Recognition of a DUF1064 domain-containing protein by an antibody Fv

The starting design is an antibody Fv whose heavy chain (HC) and light chain (LC) both rest against a DUF1064 domain-containing protein from Limosilactobacillus vaginalis. All structures and binding changes here come from a computational model, not from measurement.

Target: MIYRGNKIELDGMKFDSKVEAQFYQRFIKPSGKRFLFHPSALLYERYKNHGVFMRAKGYTPDFVIQSDSGEWLHIYDVKSSLKPNGMTRDARERIEFYQHQTGNIVELVVPRTYDFKMTILGLSSNSVLDKHAKRDRHGNVKHYKRTGNVQYDHYNVYHSINYDIRDVVGSK

Starting design: VH: QVQLLESGAELARPGASVKLSCKASGYTFIRFNIQWVRQRPGQGLEWIGAIFLLLGKIRYSQKFKGKATLTADTSSSTASMQLSSLASEDSAVYYCARSSQLLVYWGQGTSVTVSS VL: DIQMTQSPSSLSASLGGKVTITCKANQDITNLLAWYQHKPGKGPRLLIYYASQLASGISSRFSGSGSGRDYSFSISNLEPEDAATYYCLQVNILPYTFGGGTKLEIK

Predicted complex (target, then binder):
Amino acid sequence: MIYRGNKIELDGMKFDSKVEAQFYQRFIKPSGKRFLFHPSALLYERYKNHGVFMRAKGYTPDFVIQSDSGEWLHIYDVKSSLKPNGMTRDARERIEFYQHQTGNIVELVVPRTYDFKMTILGLSSNSVLDKHAKRDRHGNVKHYKRTGNVQYDHYNVYHSINYDIRDVVGSK
Amino acid sequence: QVQLLESGAELARPGASVKLSCKASGYTFIRFNIQWVRQRPGQGLEWIGAIFLLLGKIRYSQKFKGKATLTADTSSSTASMQLSSLASEDSAVYYCARSSQLLVYWGQGTSVTVSS
Amino acid sequence: DIQMTQSPSSLSASLGGKVTITCKANQDITNLLAWYQHKPGKGPRLLIYYASQLASGISSRFSGSGSGRDYSFSISNLEPEDAATYYCLQVNILPYTFGGGTKLEIK
Repeated sequence: MIYRGNKIELDGMKFDSKVEAQFYQRFIKPSGKRFLFHPSALLYERYKNHGVFMRAKGYTPDFVIQSDSGEWLHIYDVKSSLKPNGMTRDARERIEFYQHQTGNIVELVVPRTYDFKMTILGLSSNSVLDKHAKRDRHGNVKHYKRTGNVQYDHYNVYHSINYDIRDVVGSK
Repeated sequence: QVQLLESGAELARPGASVKLSCKASGYTFIRFNIQWVRQRPGQGLEWIGAIFLLLGKIRYSQKFKGKATLTADTSSSTASMQLSSLASEDSAVYYCARSSQLLVYWGQGTSVTVSS
Repeated sequence: DIQMTQSPSSLSASLGGKVTITCKANQDITNLLAWYQHKPGKGPRLLIYYASQLASGISSRFSGSGSGRDYSFSISNLEPEDAATYYCLQVNILPYTFGGGTKLEIK
């Protein structure tokens, strides 16, 4: 196999990353659900500025999972890490803007061998997601210096795509 | 079975306001969005706006900003649209639809007639 | 806003025949396009989504195709129940925008 730009081809799809292909193989393909691969959507349309056309801007999630009626069940963006420093500011802002423009929820996911982490950007309250204490390199729970409060990461863990995102965000 | 039951026909004078309702049943109301569409006599369908219950967000077509006001009452599973400053061009059939992205389930339509 | 130009505005066709309706967007909508059937006194009915996918319970006599800005919708083996007005709807970006509609009459 000739390796070109770290793309992996499987089932007629060219994946942009290894983790994208892993998420497909481990969780989407076994589900048997209908899905869209790389369905591009607009953030804003082409527009005129002083008589000159300015280009449109888009966002492309990695997968959209569909019901049998074509309703969108999940919009997945696959990442190697949920850490803030592991995703560019442009990438975070693009996803949050997509959610603002469309009213859709993007589920950021990190595949593991038997499960995956899932989080949502731009929540005003992280209480809809499970809390996980952060730990330093020695295994000690991290605290904020000023307040002494525990530092948390917020994400859920799933073993399949059978959950309903609407139950997560409507849980309050 | 998913159902959207719209309120009855409205007859209004120019300058008045009306409030149309869309009562949802057969699903958990806040899990889906409600979108509104109209058809004027002899005209095609026009998209009015949407209320995104999960995100607490409302979007309008530019044409309907200031004309339509979308609200929802989760305790009664009812979405509403108020039309203000009614004029003859607001005479139309108004539809509500449930969506997650696509408009799959629709109400039967509410006729609004504005006459002097 | 994205403009959708639908043609023709009306059609007349015979039972058992085939018709094709087109929609053109003024910019790329990346297959985020649906087709609806609308009959008087009823809400519209979803037929096709994502340009070419059949909605649940819809006959395979209905089909859609296209990409980019140019999309087509066809009905084969026309039946009396197919008399209706048909609309495309772009669902790529808000505000969603309908085509002007095509009234289909069956002779």

Numbering runs sequentially along each chain, and residues without an HC or LC prefix are the target's. CDR-H1 forms salt bridges with D164 and D167, CDR-H2 lies against H100 to G103, and CDR-H3 meets G70 to W72. The light chain covers R34, L36 and the stretch from S40 to R46. Each trial edits the best design so far, called the reference.

In the first trial, the binder carrying HC V104→E/LC L54→V is predicted to underperform the reference by a wide margin. HC V104, in CDR-H3, packs against E71, while LC L54, in CDR-L2, only grazes R34. The variant yields no reliable complex, so its contacts are unknown. Repulsion between the new glutamate and E71 is a plausible cause, but the edits are not tested separately.

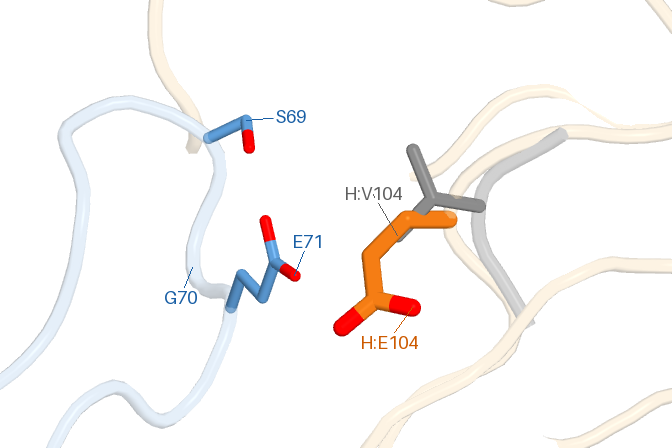
HC V104→E near S69, G70 and E71, with the old side chain gray, the new one orange and target residues blue. Throughout, dashed lines are the polar contacts of just the one model drawn; the description keeps to bonds found in a majority of the models.

Against the reference, LC L32→R is predicted to make a better binder. The CDR-L1 leucine packs on A41 and W72. Arginine gives up W72 but keeps A41 and hydrogen-bonds to the backbone of P39 and S40. A long side chain ending in hydrogen-bond donors suits exposed loop carbonyls, which probably explains the gain. Elsewhere, HC L54 picks up I105, and LC D28 reaches L42 and E45. This variant becomes the reference.

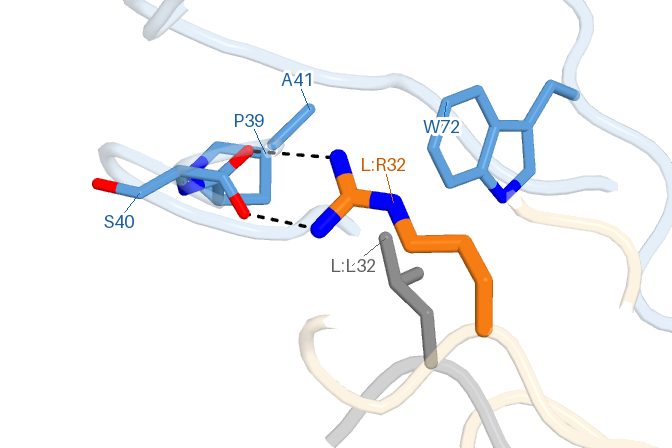
LC L32→R beside P39, S40, A41 and W72.

The LC R32→Y/LC L94→Y variant loses heavily to the reference on predicted affinity. Tyrosine at LC 32 packs broadly on P39, S40, A41 and W72, but keeps only the hydrogen bond to P39. In CDR-L3, LC L94 pairs its backbone with Q101 and packs on T102, whereas its replacement holds no lasting contact. CDR-H2 also slips off I105. The extra aromatic packing apparently cannot offset these losses.

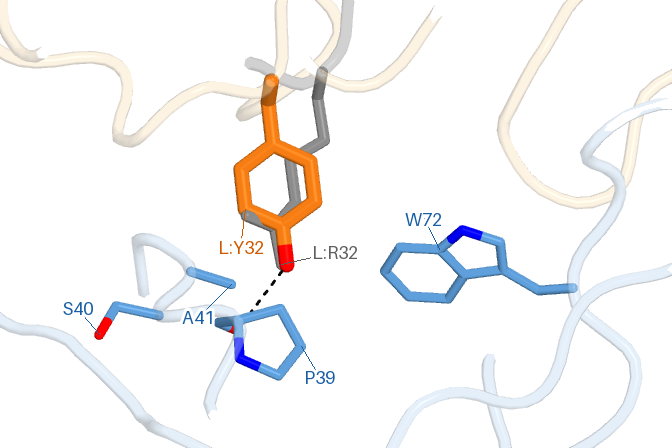
LC R32→Y beside P39, S40, A41 and W72.

The HC L54→Y/LC Q27→R variant is scored next, and its predicted binding is worse than the reference's. The CDR-H2 tyrosine touches I105, R166 and V169, just as leucine does. The CDR-L1 arginine packs on E45 like the glutamine before it, without forming a salt bridge. These unchanged partners do not explain the decline, although HC L55 loses G103 and LC I93 loses L43.

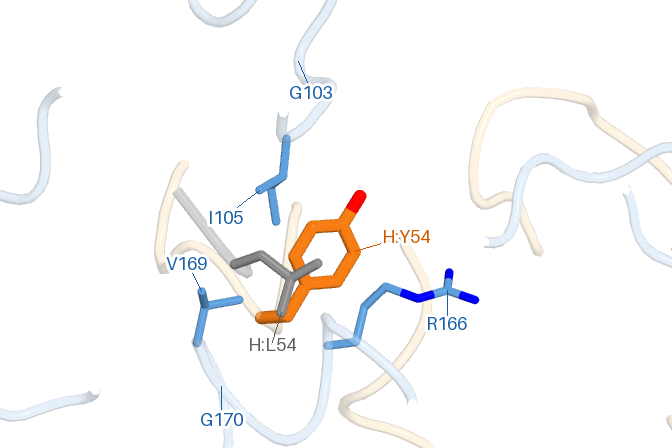
HC L54→Y among G103, I105, R166, V169 and G170.

From what the model says, HC F52→I/HC K57→Y/LC T30→Q likely enhances binding. In CDR-H2, isoleucine keeps the packing on G103 with less bulk, and tyrosine trades lysine's hydrogen bond to H100 for packing against it. In CDR-L1, glutamine retains S40, A41 and L42, and its longer amide side chain adds a hydrogen bond to the L42 backbone. HC R31 and HC N33 also gain bonds to the backbones of L73 and G103, respectively. No edit can take sole credit, and all three enter the reference.

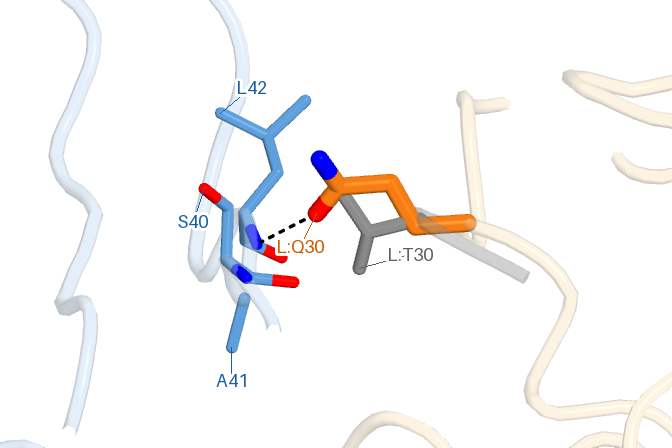
LC T30→Q against S40, A41 and L42.

Set beside the reference, the HC N33→H/HC Y105→T variant is expected to bind much more weakly. Histidine in CDR-H1 merely brushes G103, where asparagine makes a hydrogen bond. Threonine in CDR-H3 fails to replace the tyrosine's packing on E71. HC S100 also loses its backbone pairing with W72, and HC V104 leaves S69. New bonds from HC Y57 to Q99 and H100 seem poor compensation for a loosened CDR-H3.

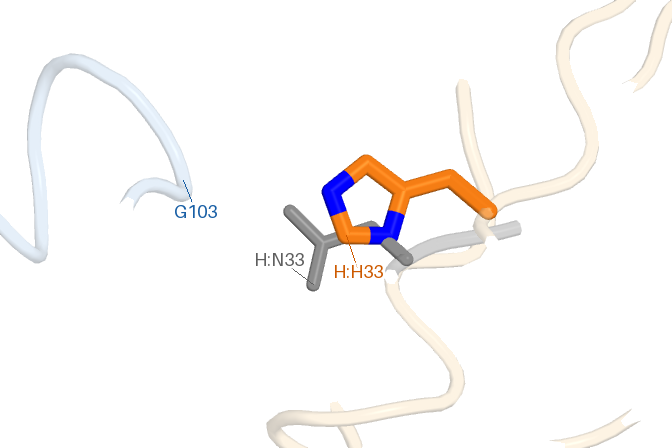
HC N33→H next to G103.

The binder carrying HC S100→R is predicted to underperform the reference. This CDR-H3 serine bonds to the W72 backbone through both its main chain and its hydroxyl. Arginine loses that attachment and bonds to the L73 backbone instead, while HC R31 loses its own bond to L73 and HC V104 leaves S69. The position seems to need a side chain small enough to let the two backbones meet.

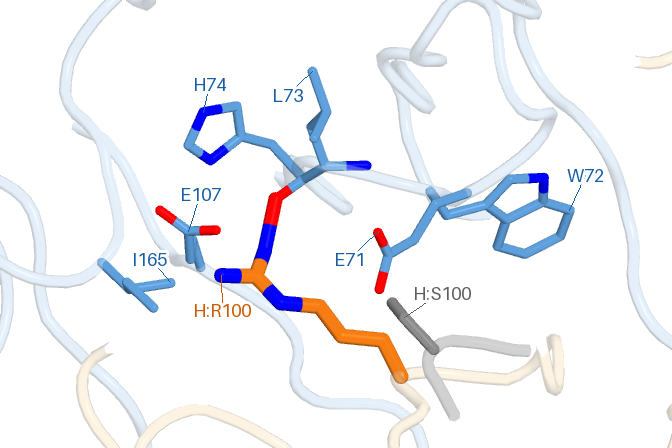
HC S100→R among E71, W72, L73, H74, E107 and I165.

Against the reference, HC F32→N/HC L54→F is predicted to leave a far poorer binder. HC F32, in CDR-H1, has only slight contact with E71 and L73, and asparagine there bonds to R166. At HC 54, leucine sits on I105, L123 and V128, whereas phenylalanine keeps I105 but turns to R166 and V169. HC R31 gains a salt bridge with D167, yet bonds to the backbones of L73, G103 and W72 disappear. The heavy chain appears to shift into a less favorable seat.

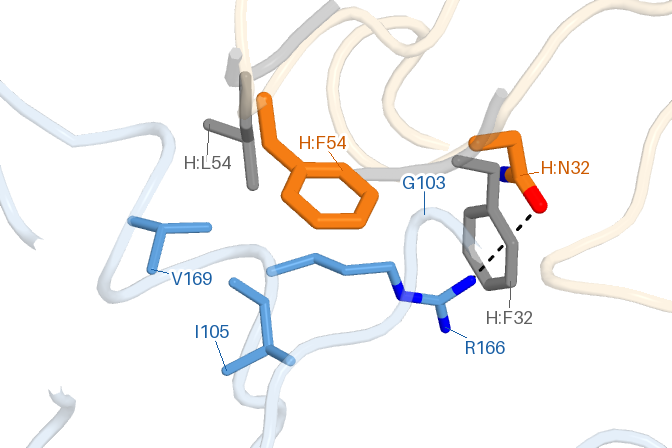
HC L54→F/HC F32→N with G103, I105, R166 and V169, the old binder laid onto the new pose.

On predicted affinity, the HC T28→L/LC I93→P variant falls far behind the reference. HC T28, in CDR-H1, hydrogen-bonds to D164, and LC I93, in CDR-L3, packs on L43. Leucine has no hydroxyl to offer the aspartate, and proline constrains the backbone of its loop. Either could matter, but the model finds no dependable pose to show which.

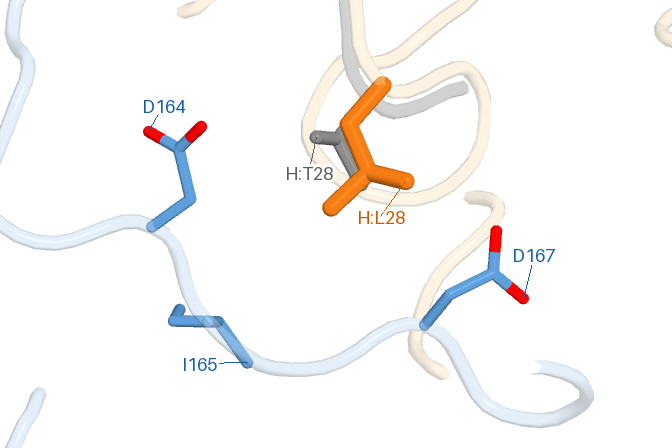
HC T28→L near D164, I165 and D167, the variant laid onto the earlier design's pose.

Scored against the reference, HC Y57→R/HC R98→V is judged far worse in predicted binding. The edits remove the ring that packs on H100 and the CDR-H3 arginine that forms a salt bridge with E71. No credible complex emerges. Because lysine at HC 57 is compatible with the starting pose, the lost salt bridge is a likelier culprit than the added positive charge, though this is an inference.

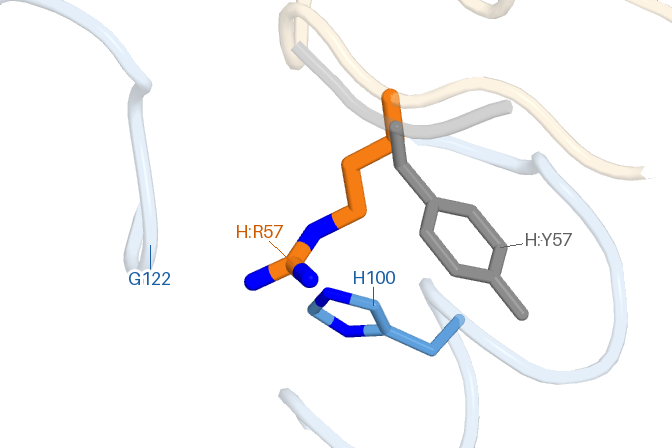
HC Y57→R near H100 and G122, the variant laid onto the earlier design's pose.

According to the model, HC I30→F/HC N33→T/LC D28→S likely has little effect on binding, and the reference stays. In CDR-H1, phenylalanine packs on V128 where isoleucine packs on V168, and threonine loses the hydrogen bond to G103. LC 28, in CDR-L1, keeps its bond to E45, as suits a contact made through the binder's backbone. The tie suggests that the G103 bond is dispensable, so its loss alone probably does not explain the earlier HC N33→H/HC Y105→T result.

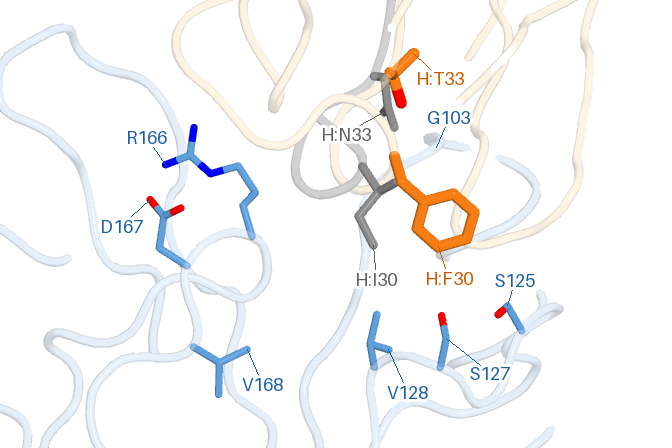
HC I30→F/HC N33→T with G103, V128 and V168 among the surrounding target residues.

Compared with the reference, the HC L53→I/HC L55→E/LC R32→E variant is expected to bind far more weakly. HC L53 has no persistent target contact, but its CDR-H2 neighbor HC L55 packs on Q99 and I105, a partly nonpolar site where a carboxylate may be costly to bury. Glutamate at LC 32 cannot donate the bonds that arginine makes to P39 and S40. These explanations remain tentative, since the variant settles into no trustworthy pose.

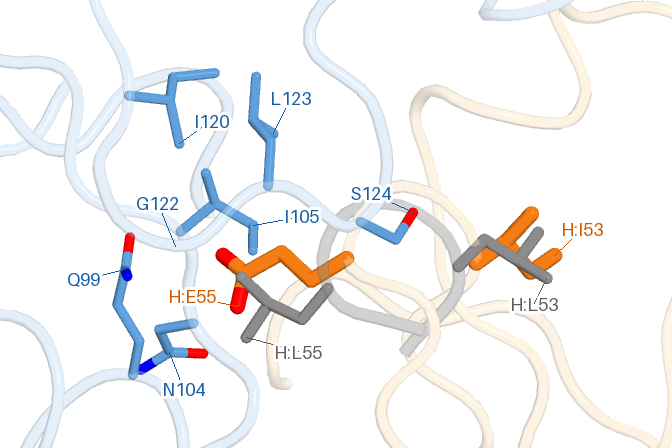
HC L55→E/HC L53→I near Q99, I105 and L123, the variant laid onto the earlier design's pose.

The binder carrying HC I52→Y/LC Y50→Q/LC Y96→L is predicted to fall well short of the reference. Tyrosine at HC 52 still packs on G103, and glutamine in CDR-L2 still packs on L36. In CDR-L3, leucine gives up a marginal contact with T102. The direct contacts explain little, but HC N33 loses its G103 bond, HC L54 leaves L123 and HC Y105 leaves E71, suggesting a disturbed heavy-chain fit.

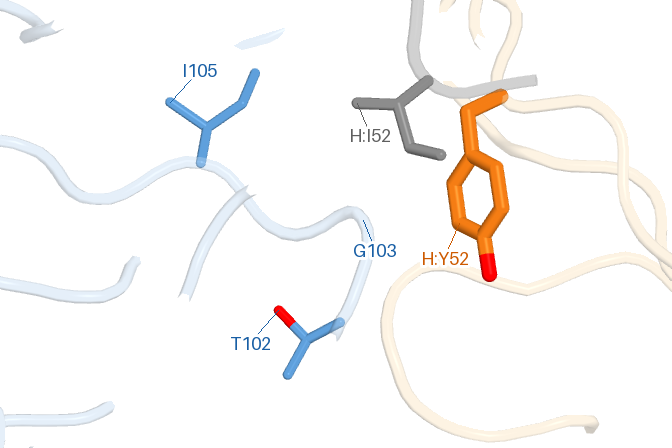
HC I52→Y beside T102, G103 and I105.

Against the reference, HC S100→A/LC Y96→L is predicted to give a better binder. Alanine lacks the serine hydroxyl but preserves the backbone pairing with W72, so smallness seems to count for more than polarity here. LC L96 makes no steady contact, while LC Q30 gains hydrogen bonds to S40 and LC L94 gains packing on Q101. The credit cannot be divided, but LC Y96→L is evidently tolerable, which points to its companions in the previous trial. Both edits join the reference.

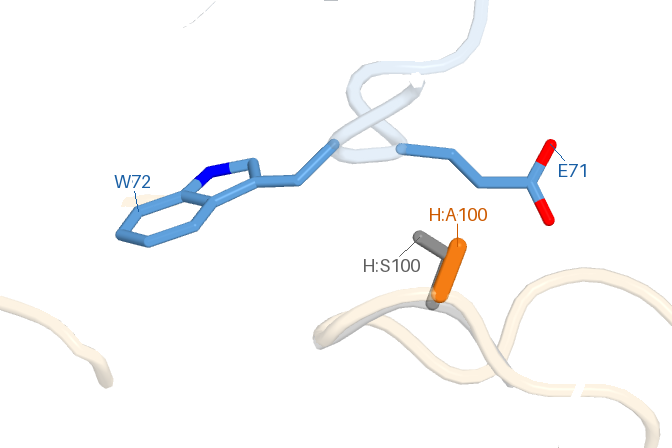
HC S100→A beside E71 and W72.

The HC I52→N/LC D28→F/LC Y49→L variant loses badly to the reference on predicted affinity. Asparagine at HC 52 no longer packs on G103. Phenylalanine at LC 28 keeps the backbone bond to E45 and adds packing there. The framework residue LC Y49 bonds to R34 and covers S69 and G70, whereas leucine retains only G70. Although LC Q53 takes up a bond to R34, the reduced coverage in both chains plausibly accounts for the drop.

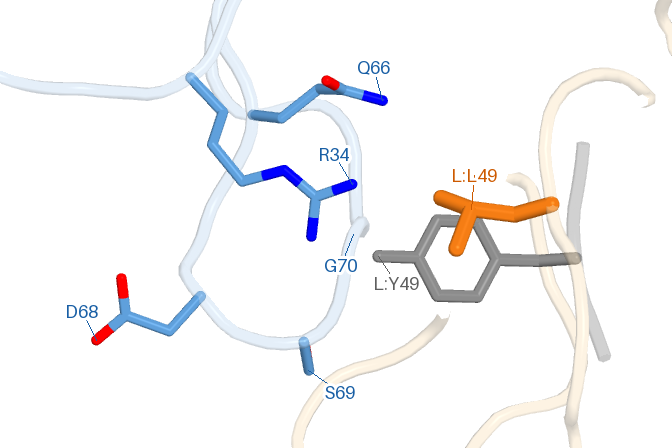
LC Y49→L among R34, Q66, D68, S69 and G70.

The best design overall carries HC F52→I/HC K57→Y/HC S100→A/LC T30→Q/LC L32→R/LC Y96→L. It is predicted to bind far better than the start, with a confidently modelled interface.

Final design: VH: QVQLLESGAELARPGASVKLSCKASGYTFIRFNIQWVRQRPGQGLEWIGAIILLLGYIRYSQKFKGKATLTADTSSSTASMQLSSLASEDSAVYYCARSAQLLVYWGQGTSVTVSS VL: DIQMTQSPSSLSASLGGKVTITCKANQDIQNRLAWYQHKPGKGPRLLIYYASQLASGISSRFSGSGSGRDYSFSISNLEPEDAATYYCLQVNILPLTFGGGTKLEIK

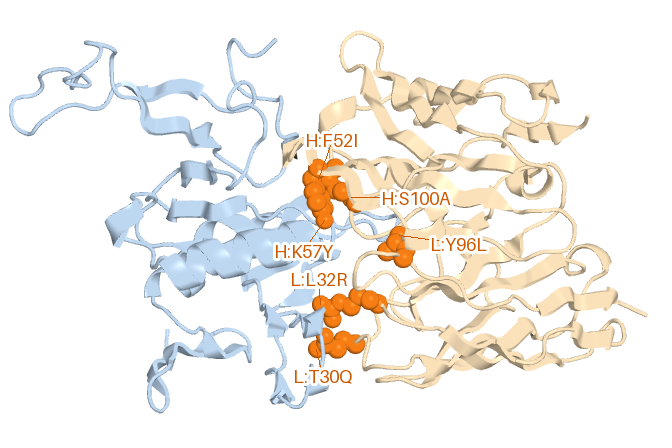
The whole final complex, with the target pale blue, the binder pale orange and the side chains that differ from the start as orange spheres.

The predictions favor a binder that satisfies this target's exposed backbone. Long hydrogen-bond donors, LC R32 and LC Q30, suit the stretch from P39 to L42. A small residue at HC 100 permits backbone pairing with W72, and LC L94 pairs similarly with Q101. The acidic E71 and D164 are met by HC R98 and HC R31, with HC T28 adding a bond to D164. Aliphatic side chains at HC 52, 54 and 55 fit the surface around G103, I105 and L123, while tyrosines at HC 57, HC 105 and LC 49 cover H100, E71 and the S69–G70 loop. The clearest thing to avoid is a large side chain like arginine at HC 100. With less certainty, because they appear only in combined edits, the predictions also disfavor acids at HC 55, HC 104 and LC 32, aromatic rings at HC 54 and LC 94, proline at LC 93, and loss of the salt bridge to E71.